# Antibody variants against the RelE toxin of Mesotoga

The starting design is an antibody Fv with no reliably predicted position on its target, the addiction module toxin RelE from Mesotoga. The structures and binding effects described here may be plausible, but all are computed rather than measured.

Target sequence, possibly one domain of the protein: MSYRISFTRLSKRQHEKLDTTVKNRIDKSFRQLVDYYDGKARERPDVKSLSGKYNGLLRMRVGDYRIIFQIRGDEFVILVVQIVKRGDAYR

Starting design: VH: EVQLVQSGAEVKKPGESLKISCKGSGYDFAWYNIGWVRQMPGKGLEWMGIIEIHDSDTRYSPSFQGQVTISADKSITTAYLQWSSLKASDTAMYYCARVNDDGSLDYWGQGTLVTVSS VL: DIVMTQTPLSSPVTLGQPASISCRSSQSLEDEIGDTLLSWLQQRPGQPPRLLIYDASTRASGVPDRFSGSGAGTDFTLKISRVEAEDVGVYYCMQSLQLPYTFGGGTKVEIK

Modelled complex:
């Protein structure tokens, strides 16, 4: 079985609103993330466990963007919860 | 291999215009931001501003707002820093740097020495 | 603007001995997700700056393990466990939490 990227309603809207250049880069990072959790990685993604209000989630940094996601290992799903831009989202 | 190659040293007089360049190679240029950093002779580093290459959004440090223009041309993977009217106080080394995902400056150009003398 | 204060201004060190450089920010450098957006740069004489440490404590690629970063919140430290001749230069901390990014004033490390 291979991992699949899935979206919440919120993250799907966030993803759809990205301009083409940013979307393409983030989609490339999703393939890298899948490869990593499938055990096929050439590079380790910039992934870190979160705490506080995001406890139990992970973040991957992709340029100015942060991908907040959860691993559902039983289902082989990487669930993308949010896609946020640093700076604009916090200021 | 990621490289940032800057245009060569400049000797100018006050009042002249100048546009210096920073050419990126070895990476997806449109994905990363480019920052400009000034170093006056014998002094530390000063942040001038940043350009988001993919949409040309530009933000300046307050000290440099209205003093310089930062721009880029994605088709030739090049960022620019320019003055419409140089002052003697603009004499400095100018660096471009690639802005990484955390805002750190992971690759630097070799620098462009600008000398403005009357 | 976030003010970055570096001490000491100059650190003359005997070859093979440790050096320690302090950086203090005017506000916490921790972002909303919990990342600490503090980096350290090295500028050898006549050279452009070079990234040493990012995320406060992570060494950049190719940086020897004698360099280590630590700290959180507003207080940060760069340590060189055993200073070598090639470590001579000026070291800067930098915050990238918010624009404009700002640098510390620099610390000159030299062999005495």
């Amino acid at each position: 079985m291979s991992y699949r990227i899935s979206f919440t309603r919120l993250s799907k809207r966030q993803h759809e609103k990205l301009d083409t250049t940013v979307k393409n880069r983030i989609d490339k990072s999703f393939r890298q993330l899948v490869d990593y959790y499938d055990g096929k990685a050439r590079e380790r993604p910039d992934v870190k466990s979160l705490s506080g209000k995001y406890n139990g989630l992970l973040r991957m940094r992709v340029g100015d963007y942060r991908i907040i996601f959860q691993i559902r290992g039983d289902e082989f799903v990487i669930l993308v919860v949010q896609i946020v831009k640093r700076g604009d989202a916090y200021r | 291999e990621v490289q940032l190659v800057q245009s060569g040293a400049e000797v100018k007089k006050p009042g002249e215009s100048l546009k210096i360049s920073c050419k990126g190679s070895g990476y997806d240029f449109a994905w990363y931001n480019i920052g400009w950093v000034r170093q006056m002779p014998g002094k530390g580093l000063e942040w001038m501003g940043i350009i988001e290459i993919h949409d040309s959004d530009t933000r300046y440090s307050p000290s440099f707002q209205g003093q310089v223009t930062i721009s880029a041309d994605k088709s030739i993977t090049t960022a620019y820093l320019q003055w419409s009217s140089l002052k003697a106080s603009d004499t400095a080394m100018y660096y471009c740097a690639r802005v990484n995902d955390d805002g750190s400056l992971d690759y630097w150009g070799q620098g462009t020495l600008v000398t403005v003398s009357s | 603007d976030i003010v970055m204060t570096q001490t000491p201004l100059s650190s003359p060190v005997t070859l093979g001995q440790p050096a320690s450089i302090s950086c203090r920010s005017s506000q916490s450098l921790e972002d909303e997700i919990g990342d600490t957006l503090l980096s350290w740069l090295q500028q050898r004489p006549g050279q452009p700056p070079r990234l040493l440490i990012y995320d406060a404590s992570t060494r950049a690629s190719g940086v020897p393990d004698r360099f280590s970063g630590s700290g959180a919140g507003t207080d940060f430290t760069l340590k060189i466990s055993r200073v070598e001749a090639e470590d001579v230069g000026v070291y800067y901390c930098m915050q990238s939490l918010q624009l404009p990014y700002t640098f510390g004033g620099g610390t000159k490390v030299e062999i005495k």

Residues are numbered sequentially along each chain, not by an antibody numbering scheme. Each candidate is made from the best design so far and compared with it.

## In and around the light-chain loops

Problem: Light-chain L97→Y puts an aromatic ring into CDR-L3. How does this candidate compare with the start?

Solution: It scores below the start. Tyrosine is bulkier than leucine and adds a hydroxyl, but neither design settles into a dependable pose, so contacts cannot explain the result.

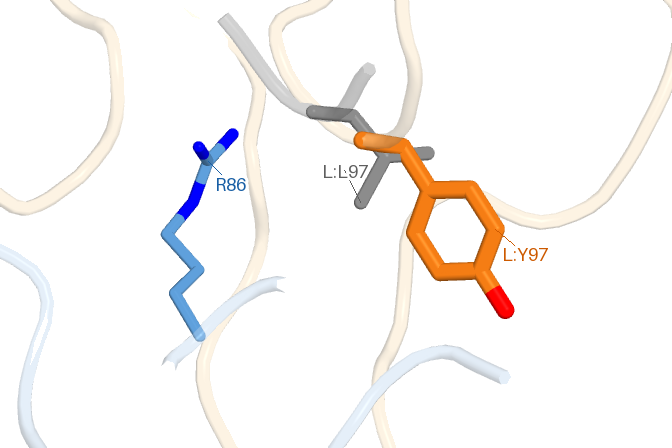
Light-chain L97→Y is shown with target R86, the old side chain in gray, the new one in orange and the target in blue. These views use one predicted model apiece and draw its polar contacts as dashes; a bond that most other predictions lack is treated as absent in the text.

Problem: What follows from light-chain E32→D + D35→G, both in CDR-L1?

Solution: The pair brings a predicted loss. One mutation shortens an acidic side chain, while the other removes an acid and loosens the backbone. The placement stays uncertain, and the two effects cannot be separated.

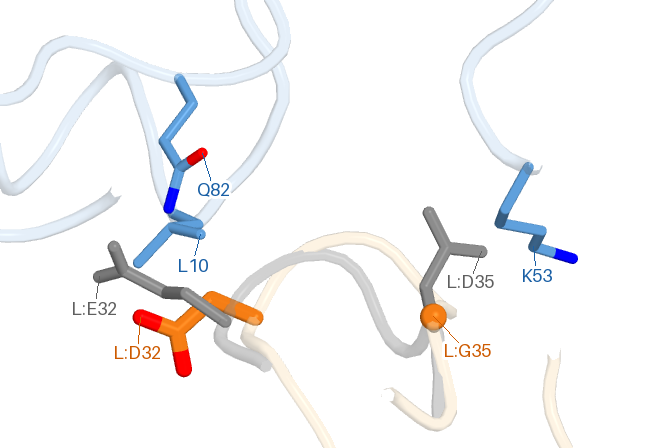
Light-chain E32→D + D35→G appears with target L10, K53 and Q82, the old binder laid onto the new pose.

Problem: Light-chain D35→Q + Y54→D neutralizes an acid in CDR-L1 and adds one in the framework. How does the exchange fare?

Solution: It scores below the start. Net charge is unchanged, so the location of the charge or the missing aromatic ring may matter, but there is no trustworthy pose in which to check.

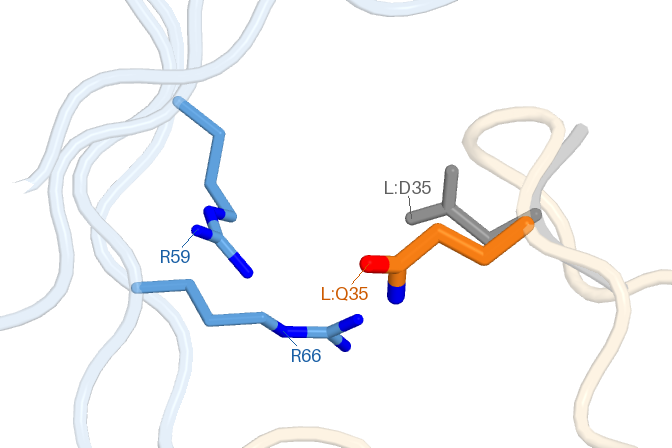
Light-chain D35→Q appears with target R59 and R66, the old binder superimposed on the new pose.

Problem: What does light-chain E32→M do in CDR-L1?

Solution: The result is a predicted loss. Methionine keeps a long, flexible side chain but gives up the negative charge. That charge may be useful, though neither model is firm enough to identify a partner for it.

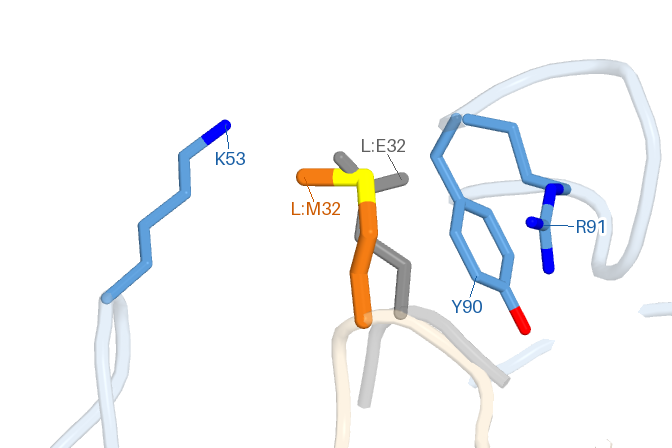
Light-chain E32→M is drawn with target K53, Y90 and R91.

Problem: Light-chain D55→E lengthens an acid in CDR-L2 by one methylene group. Which way does the prediction move?

Solution: The candidate scores below the start. Since the charge is kept, reach or flexibility is the likelier cause, but the binder's position remains unresolved.

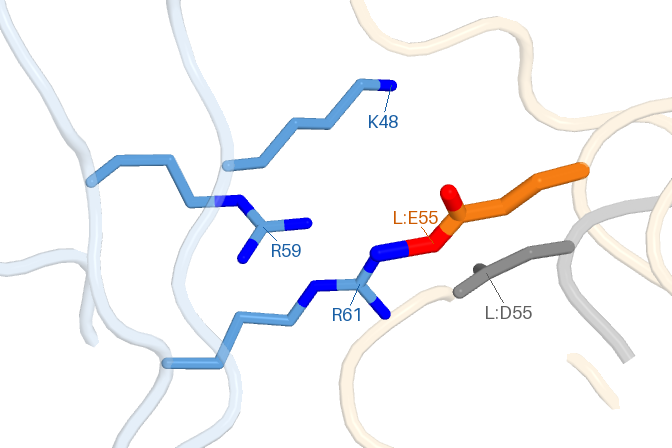
Light-chain D55→E is shown with target K48, R59 and R61.

Problem: How does light-chain E32→I, with its branched hydrocarbon side chain, fare in CDR-L1?

Solution: It gives a predicted loss. No reliable contacts are available, but two differently shaped hydrophobic residues now fall short of glutamate here.

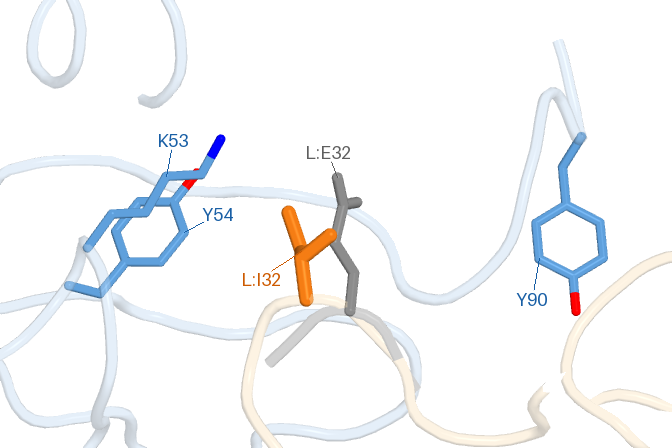
Light-chain E32→I is drawn with target K53, Y54 and Y90.

## Ring side chains in CDR-H2 and CDR-L1

Problem: Heavy-chain H54→N replaces an imidazole ring in CDR-H2 with a small amide. What is the effect?

Solution: This candidate scores below the start. Both residues can form hydrogen bonds, so the ring's size or shape may count, although the unsettled poses leave that open.

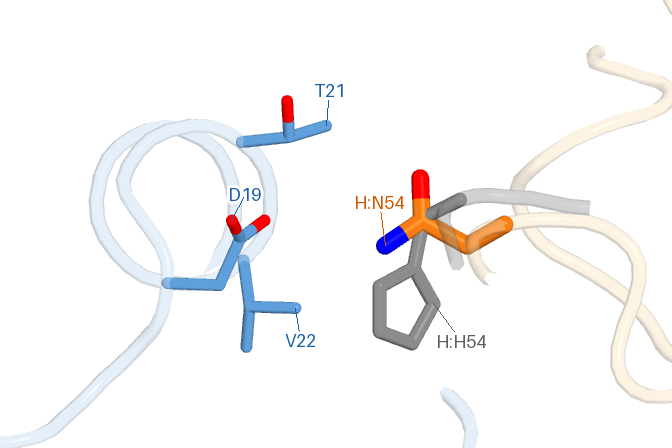
Heavy-chain H54→N appears with target D19, T21 and V22.

Problem: What happens when light-chain E32→Y brings a polar aromatic residue into CDR-L1?

Solution: A predicted loss follows, again without a dependable pose, and the start remains the best design so far. Methionine, isoleucine and tyrosine all remove the carboxylate, which suggests that the position prefers an acid. The earlier aspartate keeps the charge, but has less reach and comes with a second mutation.

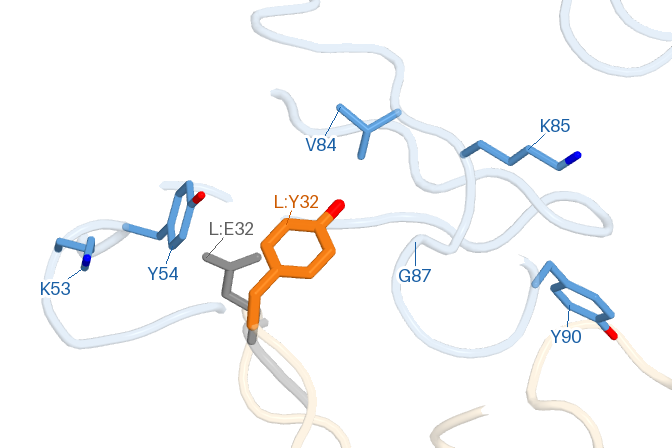
Light-chain E32→Y is shown with target residues including K53, Y54, K85 and Y90.

Problem: Light-chain I33→F trades a branched hydrophobic residue in CDR-L1 for an aromatic one. How does it compare?

Solution: It scores far above the start and becomes the best design so far. Where the isoleucine design has no settled placement, this one docks in a well-defined way, with the ring against target L50, Y54, R66, I68 and V84. This patch is largely hydrophobic, and even arginine offers a flat face and an aliphatic stem for packing. The broad ring plausibly covers it well enough to anchor the loop. Light-chain F33 is carried forward.

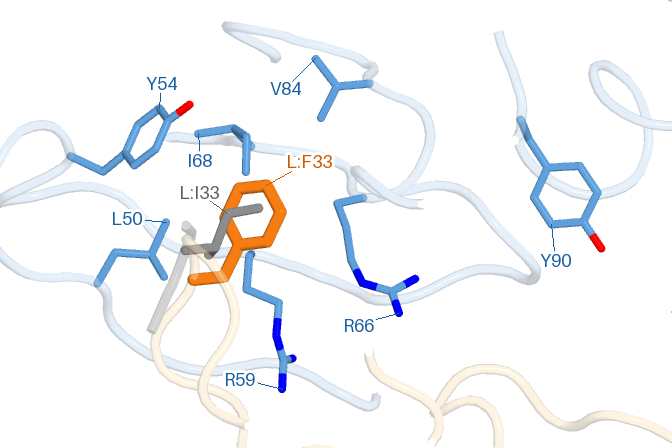
Light-chain I33→F is drawn with target residues including L50, Y54, R66, I68 and V84.

## Charged residues of the heavy chain

Problem: Heavy-chain D101→N turns an acid in CDR-H3 into its amide. What does that do?

Solution: It produces a predicted loss. The aspartate forms a salt bridge with target R25, lies against target R61, V62 and G63, and hydrogen-bonds to the backbone of that glycine. Asparagine keeps this hydrogen bond, a backbone hydrogen bond to target R66 and most of the packing. However, the salt bridge disappears, and heavy-chain Y32 no longer rests against target R25. The charge probably holds that arginine in place, and the aspartate stays.

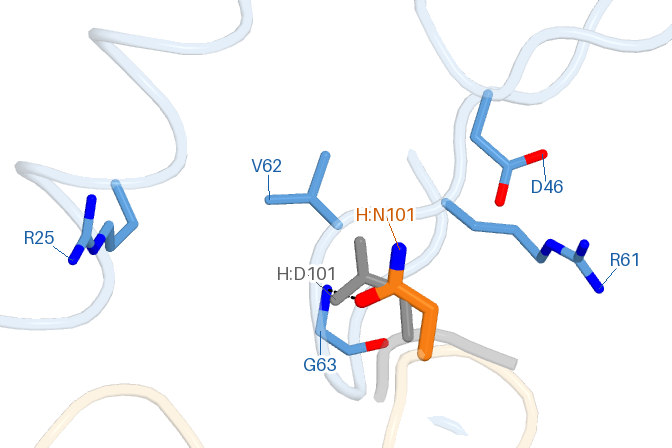
Heavy-chain D101→N appears with target R25, D46, R61, V62 and G63.

Problem: In CDR-H2, heavy-chain E52→Y + R59→K swaps an acid for a ring and one basic residue for another. What is the outcome?

Solution: The predicted loss is large, and neither mutation is kept. Beforehand, heavy-chain E52 forms a salt bridge with target K85 despite lying near the negative target D64, while heavy-chain R59 only grazes target R91. Afterward, the binder has no clear placement. Losing the salt bridge may outweigh any relief from repulsion, but neither mutation is tested alone.

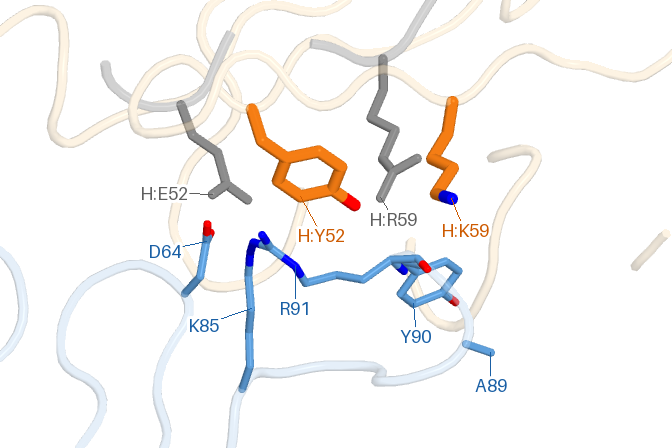
Heavy-chain E52→Y + R59→K is shown with target D64, K85, A89, Y90 and R91.

Problem: How does the design respond to heavy-chain D102→N, another acid-to-amide mutation in CDR-H3?

Solution: It shows a predicted gain, and the mutation is carried forward. The aspartate only brushes target R61 and R66, forming no salt bridge, and asparagine keeps just the light touch on R61. Elsewhere, light-chain F33 gains a backbone hydrogen bond to target K48, while heavy-chain D101 loses its packing against target G63. These small shifts do not clearly explain the gain, though an unpaired acid may be easier to give up than its salt-bridged neighbor.

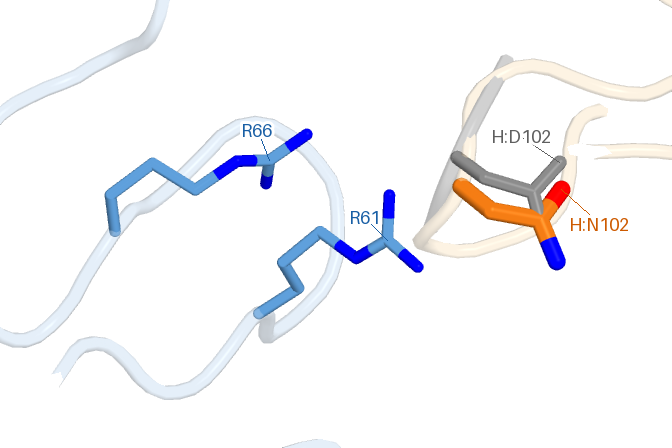
Heavy-chain D102→N is drawn with target R61 and R66.

## The loops around target R66 and R86

Problem: Light-chain F33→I + L37→Y restores isoleucine at one CDR-L1 position and places a ring at another. How does the combination fare?

Solution: It scores above the best design so far, and both mutations are carried forward. Light-chain L37 makes only glancing contact with target R61 and R86, whereas tyrosine hydrogen-bonds to target R66 and lies against R86. A ring tipped with a hydroxyl suits such arginine-rich surroundings.

Light-chain I33 keeps the phenylalanine's contacts with target Y54 and R66, exchanges target I68 and V84 for R59 and Y90, and lacks the backbone hydrogen bond to target K48. Light-chain E32 also gains a salt bridge with target K53 and packing against target Y90. Since isoleucine does far worse than phenylalanine in the starting background, the tyrosine may be what compensates, but no candidate isolates it.

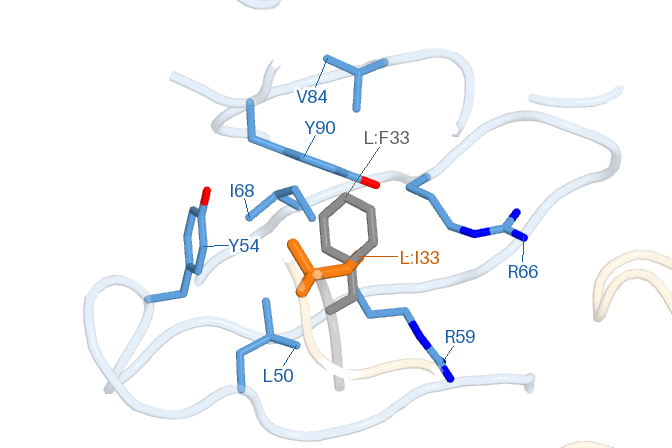
Light-chain F33→I appears with target residues including Y54, R59, R66, I68, V84 and Y90.

Problem: Heavy-chain D101→L + light-chain Y37→F makes CDR-H3 and CDR-L1 more hydrophobic with little change in size. What results?

Solution: The candidate scores far below the best design so far and is set aside. Leucine cannot reproduce the aspartate's salt bridge with target R25 or its hydrogen bond to target G63. Phenylalanine lacks the hydroxyl that bonds to target R66. The pose itself becomes uncertain, which suggests that these polar links help locate the binder, though each mutation's share is unknown.

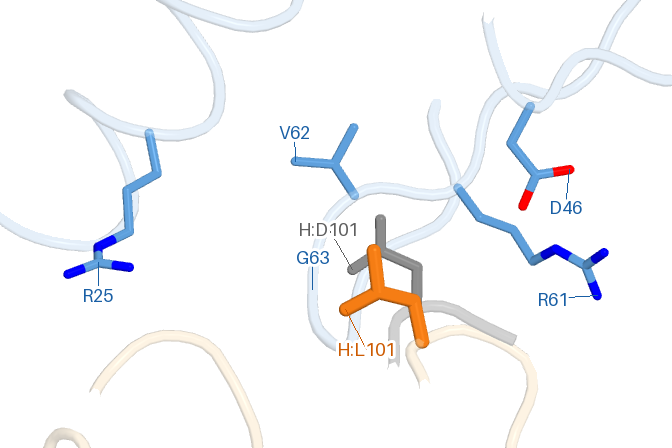
Heavy-chain D101→L is shown with target R25, D46, R61, V62 and G63.

Problem: Light-chain S96→W puts a large indole ring in place of a small CDR-L3 side chain. Where does it score?

Solution: It scores below the best design so far, so serine stays. Tryptophan preserves the serine's backbone hydrogen bond to target R86 and adds packing there, and light-chain L97 gains a backbone hydrogen bond to the same arginine. Yet heavy-chain D101 loses its backbone hydrogen bond to target R66, and light-chain D35 loses a salt bridge with target R61. The bulk probably shifts the binder, so that local additions cost contacts elsewhere.

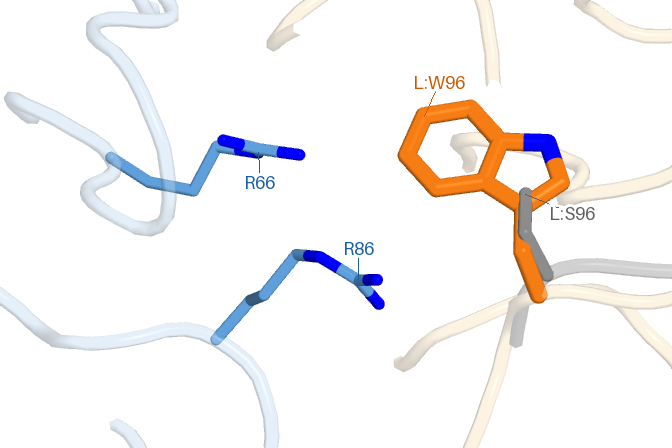
Light-chain S96→W is drawn with target R66 and R86.

## The whole interface

The best design overall comes from the light-chain F33→I + L37→Y candidate. It scores far above the start and has a confidently predicted interface. With light-chain I33 restored, it differs from the start only by heavy-chain D102→N + light-chain L37→Y.

Final design: VH: EVQLVQSGAEVKKPGESLKISCKGSGYDFAWYNIGWVRQMPGKGLEWMGIIEIHDSDTRYSPSFQGQVTISADKSITTAYLQWSSLKASDTAMYYCARVNDNGSLDYWGQGTLVTVSS VL: DIVMTQTPLSSPVTLGQPASISCRSSQSLEDEIGDTYLSWLQQRPGQPPRLLIYDASTRASGVPDRFSGSGAGTDFTLKISRVEAEDVGVYYCMQSLQLPYTFGGGTKVEIK

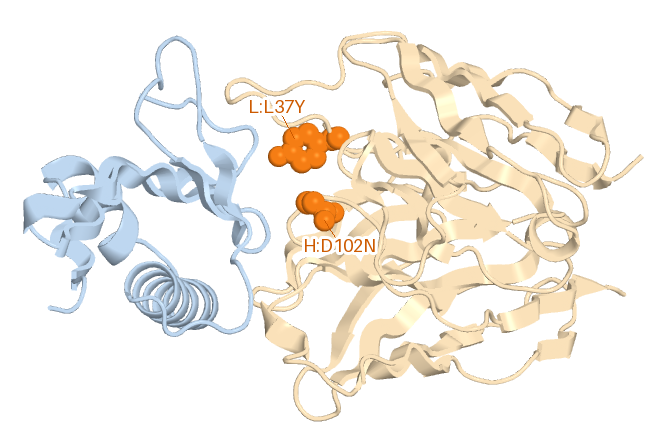
The final complex shows the target in pale blue and the binder in pale orange, with side chains that differ from the start as orange spheres.

The predictions favor well-placed acids against this largely basic site. Light-chain D35 pairs with target K48, R59 and R61, light-chain D55 with target R61, and light-chain E32 with target K53. Heavy-chain D101 pairs with target R25, and heavy-chain E52 with target K85. Negative charge is not favored everywhere: at heavy-chain position 102, where the acid forms no salt bridge, a neutral amide is preferred.

They also favor rings that combine packing with hydrogen bonding. Light-chain Y37 engages target R66 and R86, heavy-chain W31 and Y32 lie against target R25, and heavy-chain H54 bonds to target D19 while resting on T21 and V22. Light-chain position 33 supplies hydrophobic packing against target Y54 and R66, as phenylalanine alongside light-chain L37 or as isoleucine alongside light-chain Y37.

The predictions argue against removing the paired acids, lengthening light-chain D55, shrinking heavy-chain H54 to an amide, or putting large rings at light-chain positions 96 and 97. Against this target, they favor keeping the network of salt bridges and hydrogen bonds intact over adding bulk at its expense.